Substitutions in a minibinder against a Bacillota ACT domain-containing protein

The target is an ACT domain-containing protein from Bacillota, or possibly one domain of it: MIIHQLSVFIENQGGKLAEVLGVLKAHEINIRAMAVADTSDFGILRIIVNEPEKVQHILRGAGFTVKVTPVLTILVTDQPGSLFEQVDRLSAAGVNVEYVYAFAATSAETARVVLKVDNLPLAERLLNSEGRPADPYQDETGTVPNFYW

The starting design is a 66-residue minibinder: SERRELDLKMKRTGNRLRVIVEPHPDPKRPDVVLTIYSGDGREWLKDVMSREDADDIVEYLRRRAN

Backbone model:
């Protein structure tokens, strides 16, 4: 299922992550998933939120550089190798998986993950065509339980 | 609508980044492809985005370059 990630460019200096989180807290934004990628020259805070375009506007108003990035989300079972099998299936079909991170879990049996891939249409077809149960995830995130940090 | 390329020397690290903004391959699409290469040719970022988002990222990097 394709969803929208926010990618927030932050400096490799103390306090910038806390500043972003403070803005999100002040607007009562629930962070569904988060990951930080850091290079020697810049950092990217990756977040999944409800209403990503609204939150992009809020963060831009606070002076941050923010883009919307389409990504794939899937449910995996809480069993060893479950994620590896999905990533391996994509790799075998020539889809490059650029990064992976998890939603915060509220269940012991399943996990939801974010996959950034270089061919979203193909990746979505491959994972849907395997006879998996439909994943009714939407941008409004109605299929993933909310939780607070 | 034209391919643009910038070669930036980053203030904090001295690293060179090569930043490319080019039109989406589908001429019906108004968005762009932004690519950032490190000085050794490693691709740090390649994504489709609005022109506005690409311009914001380029400005972010320029402010941190010489």
């Amino acid at each position: 299922m394709i969803i929208h990630q926010l990618s927030v460019f932050i400096e490799n200096q103390g306090g910038k992550l806390a500043e972003v989180l403070g803005v999100l807290k002040a607007h009562e934004i629930n962070i569904r998933a988060m990951a930080v990628a850091d290079t020697s020259d810049f950092g990217i805070l990756r977040i999944i939120v409800n209403e990503p375009e609204k939150v992009q506007h809020i963060l831009r108003g606070a002076g941050f550089t923010v883009k919307v990035t389409p990504v794939l989300t899937i449910l995996v079972t809480d069993q060893p190798g479950s994620l590896f099998e999905q990533v391996d299936r994509l790799s075998a079909a020539g889809v490059n998986v650029e990064y992976v991170y998890a939603f915060a879990a509220t269940s012991a049996e399943t996990a939801r993950v974010v996959l950034k891939v270089d061919n979203l249409p193909l990746a979505e077809r491959l994972l849907n065509s395997e006879g998996r149960p439909a994943d009714p995830y939407q941008d409004e995130t109605g299929t993933v339980p909310n939780f607070y940090w | 609508s034209e391919r643009r390329e910038l070669d930036l020397k980053m203030k904090r690290t001295g690293n060179r980044l090569r930043v490319i903004v080019e039109p989406h391959p589908d001429p019906k699409r108004p968005d762009v492809v932004l690519t950032i290469y490190s000085g050794d040719g490693r691709e740090w970022l390649k994504d489709v985005m609005s022109r506005e988002d690409a311009d914001d990222i380029v400005e972010y990097l320029r402010r941190r370059a010489n």

The site centers on target strand residues F9, I44 and K67, together with loop residues T39 to F42, E11 and T65. Target K116 and the helix residue R60 add positive charge. The binder meets this surface mainly with its helix and fourth strand, while its first two strands reach target D41.

Nothing here is measured; every structure and outcome is predicted. Each round alters the parent sequence, meaning the best design so far, and only improvements carry forward.

Round 1 is L45K in the binder's fourth strand, where leucine just grazes target F9. The variant's predicted grip on the target loosens. It has no reliable modelled pose, perhaps because a charged amine is a poor neighbor for the hydrophobic ring of F9.

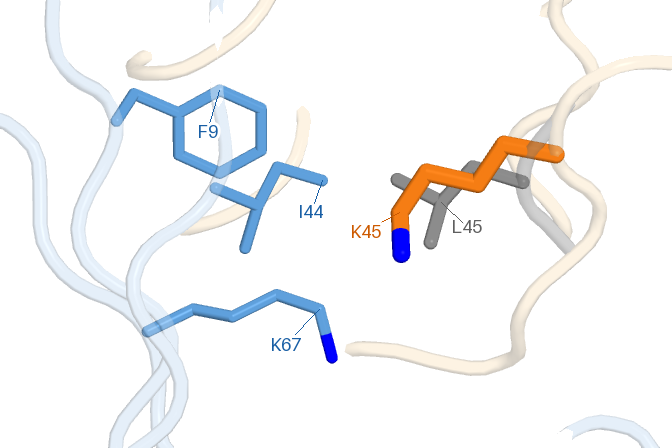
Binder L45K with target F9, I44 and K67; close-ups show the old side chain in gray, the new one in orange and target residues in blue. Each close-up shows one of several predicted models, with close polar atoms joined by dashes; a bond that most other predictions lack is treated as absent in the text.

Round 2 makes E52A in the binder helix, where glutamate forms a salt bridge with target R60. The variant is expected to bind about as well as the parent sequence. Alanine has no lasting target contact, while binder W44 picks up target D41 and binder T13 leaves target S40. The bridge seems dispensable.

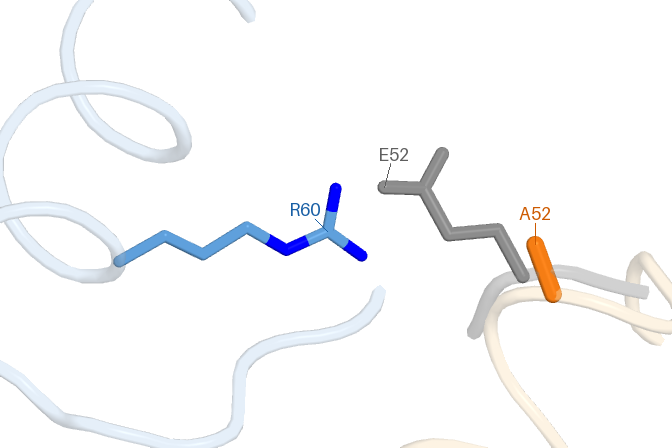
Binder E52A with target R60.

Round 3 tries Y60V in the helix. The tyrosine rests against target F9 and T65 and hydrogen bonds to the backbone of I10 and E11. The computed verdict is that binding worsens. Valine touches target F9 and E11 but loses T65 and the hydrogen bonds. Elsewhere, binder L45 and V48 gain contacts and binder D56 loses its salt bridge. Valine is probably too small to replace an aromatic ring.

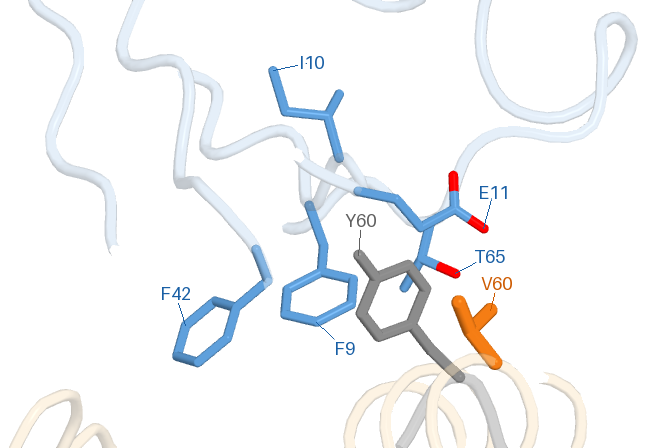
Binder Y60V with target F9, I10, E11, F42 and T65.

Round 4 puts D47W in the fourth strand, replacing an aspartate that pairs with target K67 and K116. The modelled grip loosens. No convincing complex emerges, plausibly because a bulky neutral ring cannot balance the lysines as a carboxylate does.

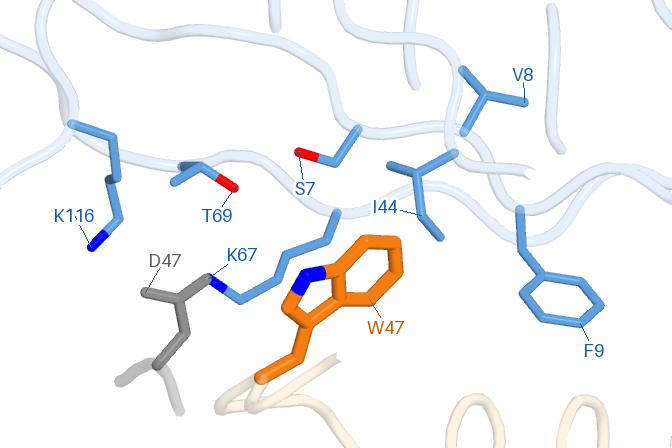
Binder D47W among target residues including F9, K67, T69 and K116.

Round 5 is W44L on the same strand, where tryptophan leans on target T39. This variant is predicted to bind more strongly than the parent sequence and takes its place. Leucine settles against target F42, although binder T13 loses contact with target S40. The smaller hydrophobic side chain may fit this loop more comfortably.

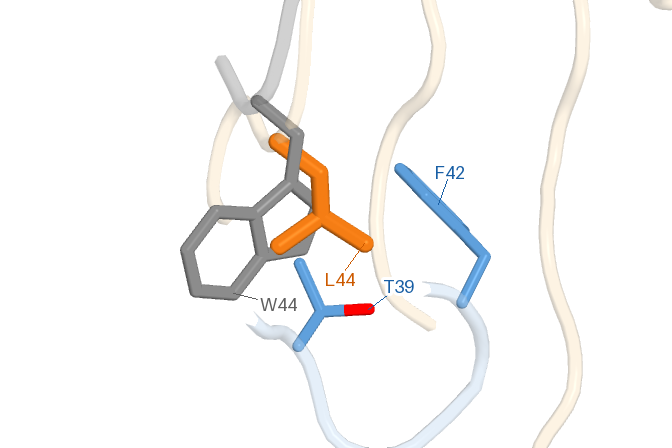
Binder W44L with target T39 and F42.

Round 6 makes L17V in the second strand, where leucine lies against target D41. The predicted verdict is weaker binding. Valine still touches D41, so the contacts do not explain the loss.

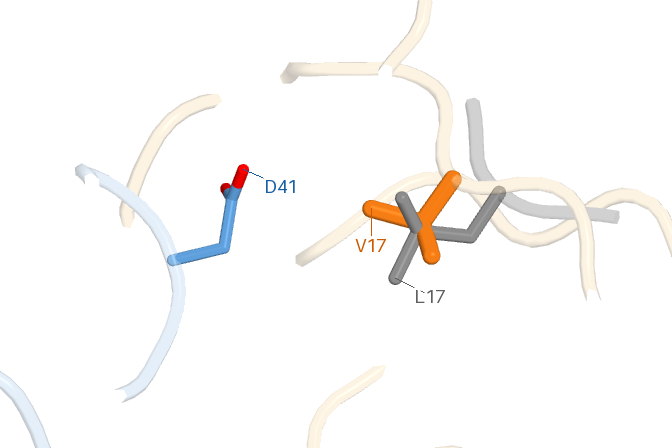
Binder L17V with target D41.

Round 7 tries M49L in the fourth strand, where methionine rests on target K67. The computed grip slackens. Leucine keeps that contact, leaving the cause unclear, though flexible methionine may follow the lysine's carbon chain better.

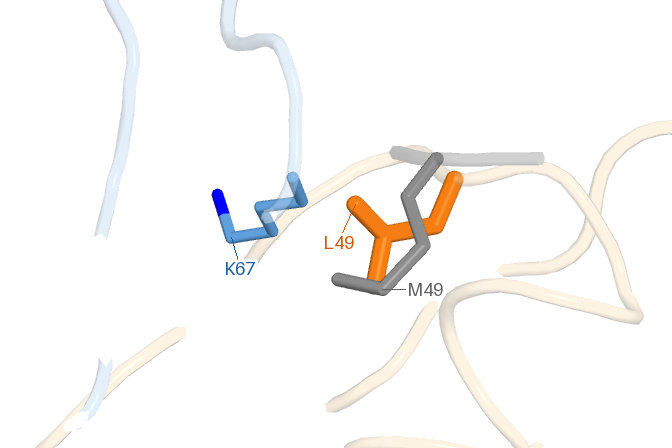
Binder M49L with target K67.

Round 8 returns to the helix glutamate paired with target R60, this time as E52Y. Binding is expected to be on par with the parent sequence, which keeps its glutamate. Tyrosine finds no stable partner on the target, and with the alanine result this suggests that the position contributes little.

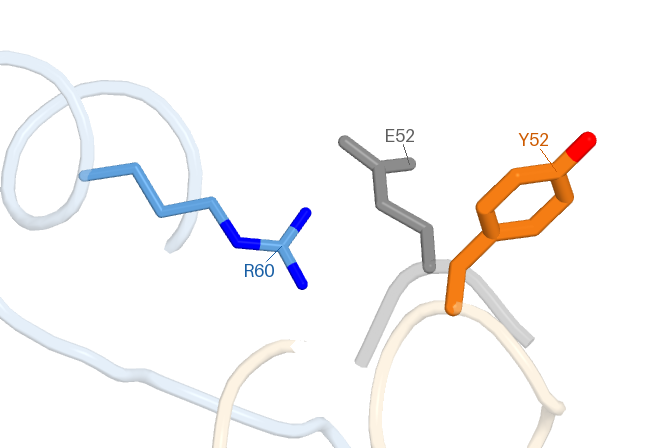
Binder E52Y with target R60.

Round 9 is L45V in the fourth strand, where leucine now sits against target F9. The modelled verdict is that binding worsens. Valine touches target F42 instead, so it may be too short to reach F9.

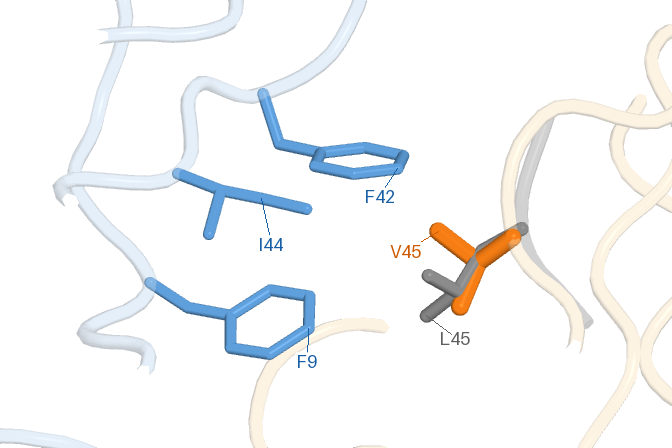
Binder L45V with target F9, F42 and I44.

Round 10 makes I57L in the helix, where isoleucine contacts target F9 and K67. The predicted grip loosens sharply. Leucine retains only F9. Since these side chains match in size and are both hydrophobic, the large loss probably reflects shape, in particular where the chain branches.

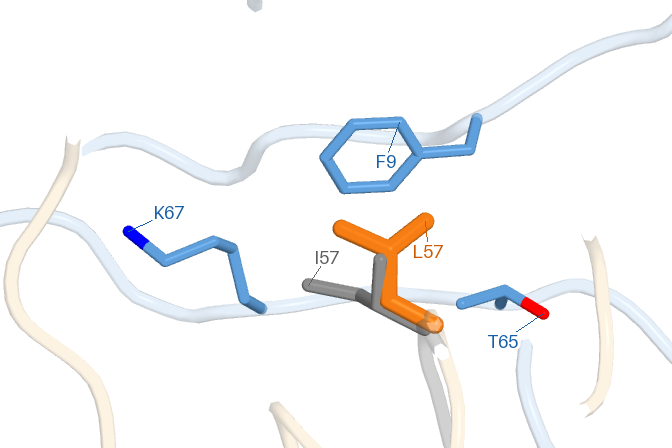
Binder I57L with target F9, T65 and K67.

Round 11 tries I57D at that same isoleucine beside target F9 and K67. The variant is expected to bind far more weakly than the parent sequence. It cannot be placed on the target with confidence. A short, charged side chain likely covers F9 poorly and pays heavily for shedding water.

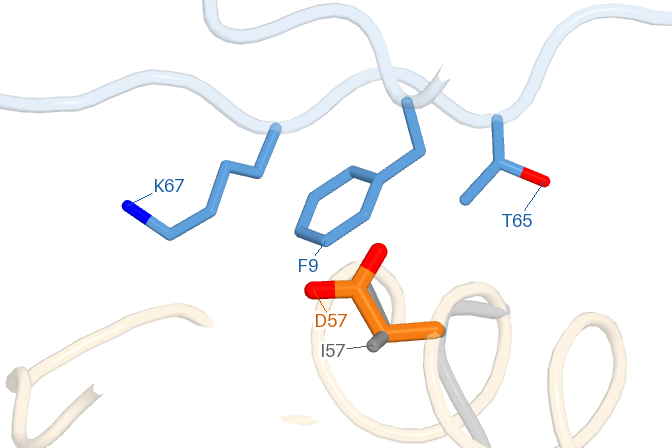
Binder I57D, laid onto the earlier design's pose, with target F9, T65 and K67.

Round 12 is Y60F, removing the hydroxyl from the helix tyrosine that touches target F9 and T65 and hydrogen bonds to the I10 and E11 backbone. The computed verdict is improved binding, and Y60F joins W44L in the parent sequence. Phenylalanine nestles among target F9, I10, F42 and T65, and binder L61 also reaches F42. Taken with the valine result, this suggests that the ring's packing matters more than the hydrogen bonds.

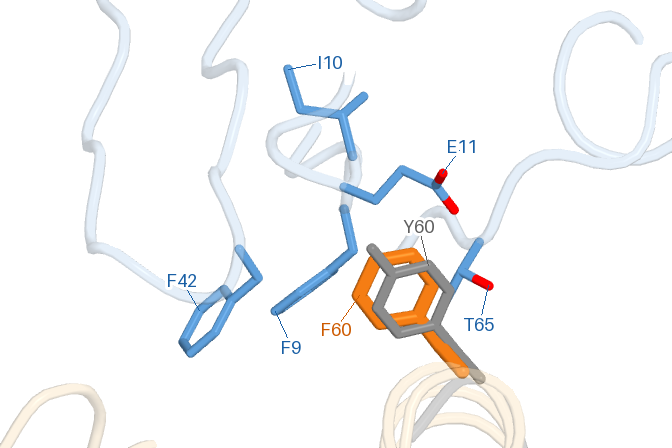
Binder Y60F with target F9, I10, E11, F42 and T65.

Round 13 makes L45Y at the fourth-strand leucine lying on target F9. The predicted grip tightens, and the substitution carries forward. Tyrosine spans target F9 and I44. A broad, uncharged ring apparently covers this hydrophobic surface better than leucine, valine or lysine can.

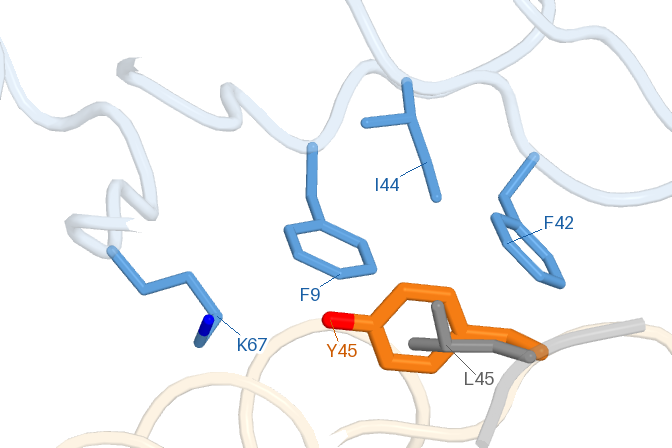
Binder L45Y with target F9, F42, I44 and K67.

Round 14 tries I57E in the helix, where isoleucine now touches only target F9. Binding is expected to be weaker than with the parent sequence. Glutamate contacts target F9 and K67, while target F42 loses binder F60 and gains binder Y45. Reaching K67 is evidently not enough, and a charge beside F9 may disturb the surrounding fit.

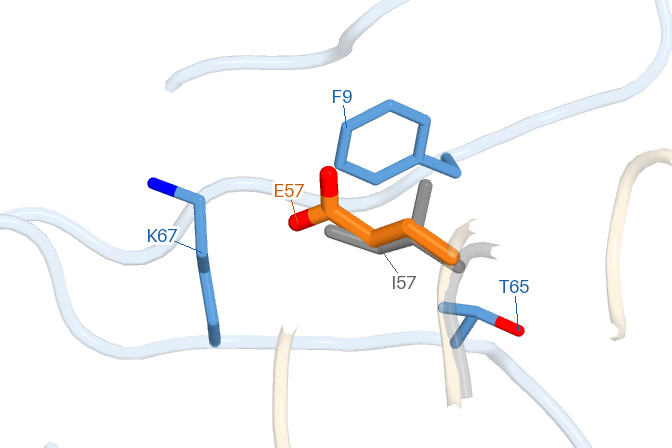
Binder I57E with target F9, T65 and K67.

Round 15 is D56W, at a helix aspartate that forms a salt bridge with target R60. The modelled verdict is that binding holds about steady, so aspartate stays. Tryptophan lies against R60, and that packing may roughly repay the lost charge pair.

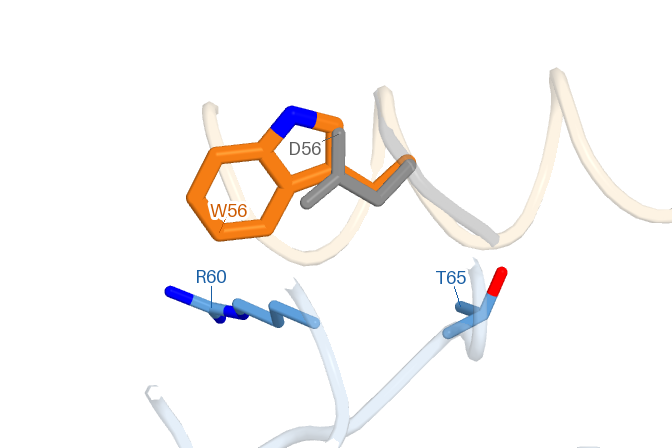
Binder D56W with target R60 and T65.

Round 16 makes Y45R in the fourth strand, replacing the ring that covers target F9 and I44. The computed grip becomes much looser. Arginine keeps I44 but loses F9 and comes close to the positive target residues R46 and K67. Binder L44 also parts from target F42. Charge repulsion probably compounds the lost hydrophobic contact.

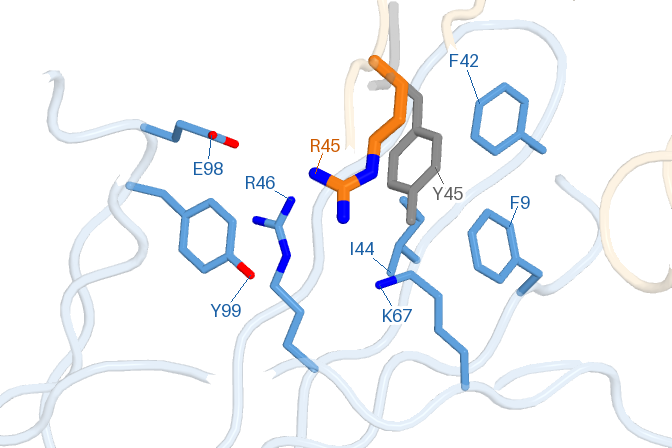
Binder Y45R among target residues including F9, F42, I44, R46 and K67.

Round 17 tries M10K in the first strand, where methionine touches target D41. The variant is predicted to bind much like the parent sequence and is not kept. Lysine also lies against D41, without forming a salt bridge. Binder R64 gains a hydrogen bond to target Q13, and binder L17 loses target F42. Either long side chain seems adequate here.

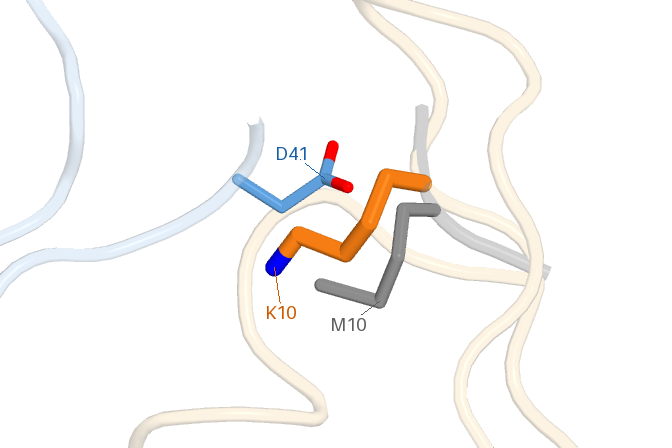
Binder M10K with target D41.

Round 18 is I36N in the third strand, where isoleucine meets target F42. The predicted verdict is much weaker binding. The variant has no dependable bound pose. Polar asparagine is likely a poor partner for F42, and it could also unsettle the binder's own sheet.

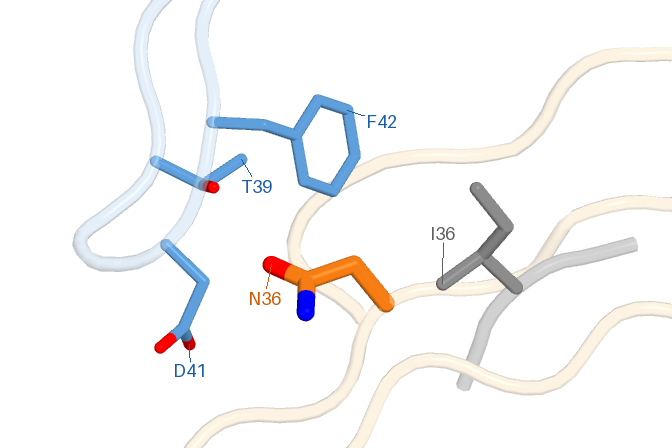
Binder I36N, laid onto the earlier design's pose, with target T39, D41 and F42.

Round 19 makes D53R in the helix, where aspartate pairs with target R60 and touches target K67. Expected binding is about level with the parent sequence, which remains unchanged. The new arginine rests against R60 despite their like charges. Binder D56 loses its bridge to R60, while binder V48 gains a backbone hydrogen bond to K67, which may offset the cost.

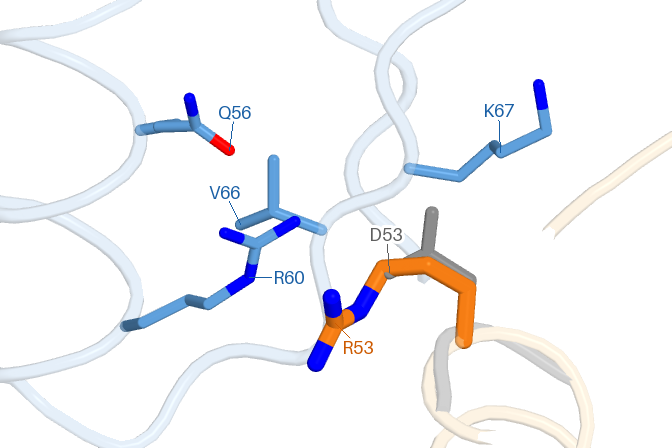
Binder D53R with target Q56, R60, V66 and K67.

The best design overall is W44L/L45Y/Y60F, which has a confidently modelled interface and is predicted to bind far better than the start: SERRELDLKMKRTGNRLRVIVEPHPDPKRPDVVLTIYSGDGRELYKDVMSREDADDIVEFLRRRAN

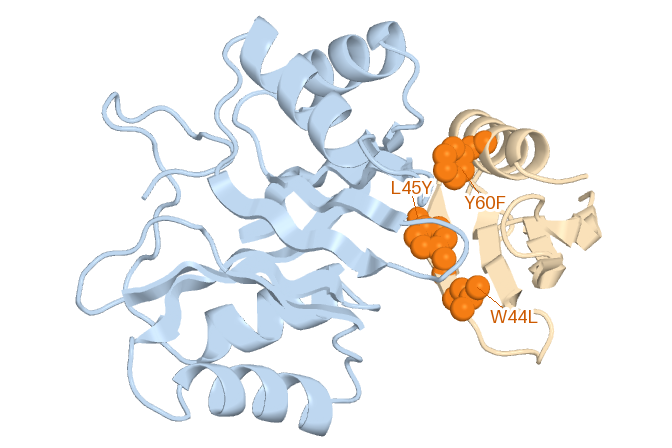
The whole final complex, with the target in pale blue, the binder in pale orange and the side chains of W44L/L45Y/Y60F as orange spheres.

For this target, the predictions favor well-fitted, uncharged cover over F9, F42 and I44. On the binder, that means aromatic rings at Y45 and F60, leucine rather than tryptophan at 44, and isoleucine at 36 and 57. Around that core they favor binder D47 for its salt bridges to target K67 and K116, binder M49 against K67, and binder L17 beside target D41 and F42. Binder R12, T13, N15 and R64 supply further polar contacts in the model, though no round tests them.

Binder positions 52, 53 and 56, which face target R60, tolerate the single substitutions tried without any predicted gain, as does position 10. The changes that the predictions disfavor in the binder are a charge at 45 or 57, polar asparagine at 36, a bulky neutral ring at 47, and shortening to valine at 17, 45 or 60. Even leucine at 49 or 57 weakens predicted binding, so matching shape appears to matter alongside hydrophobicity.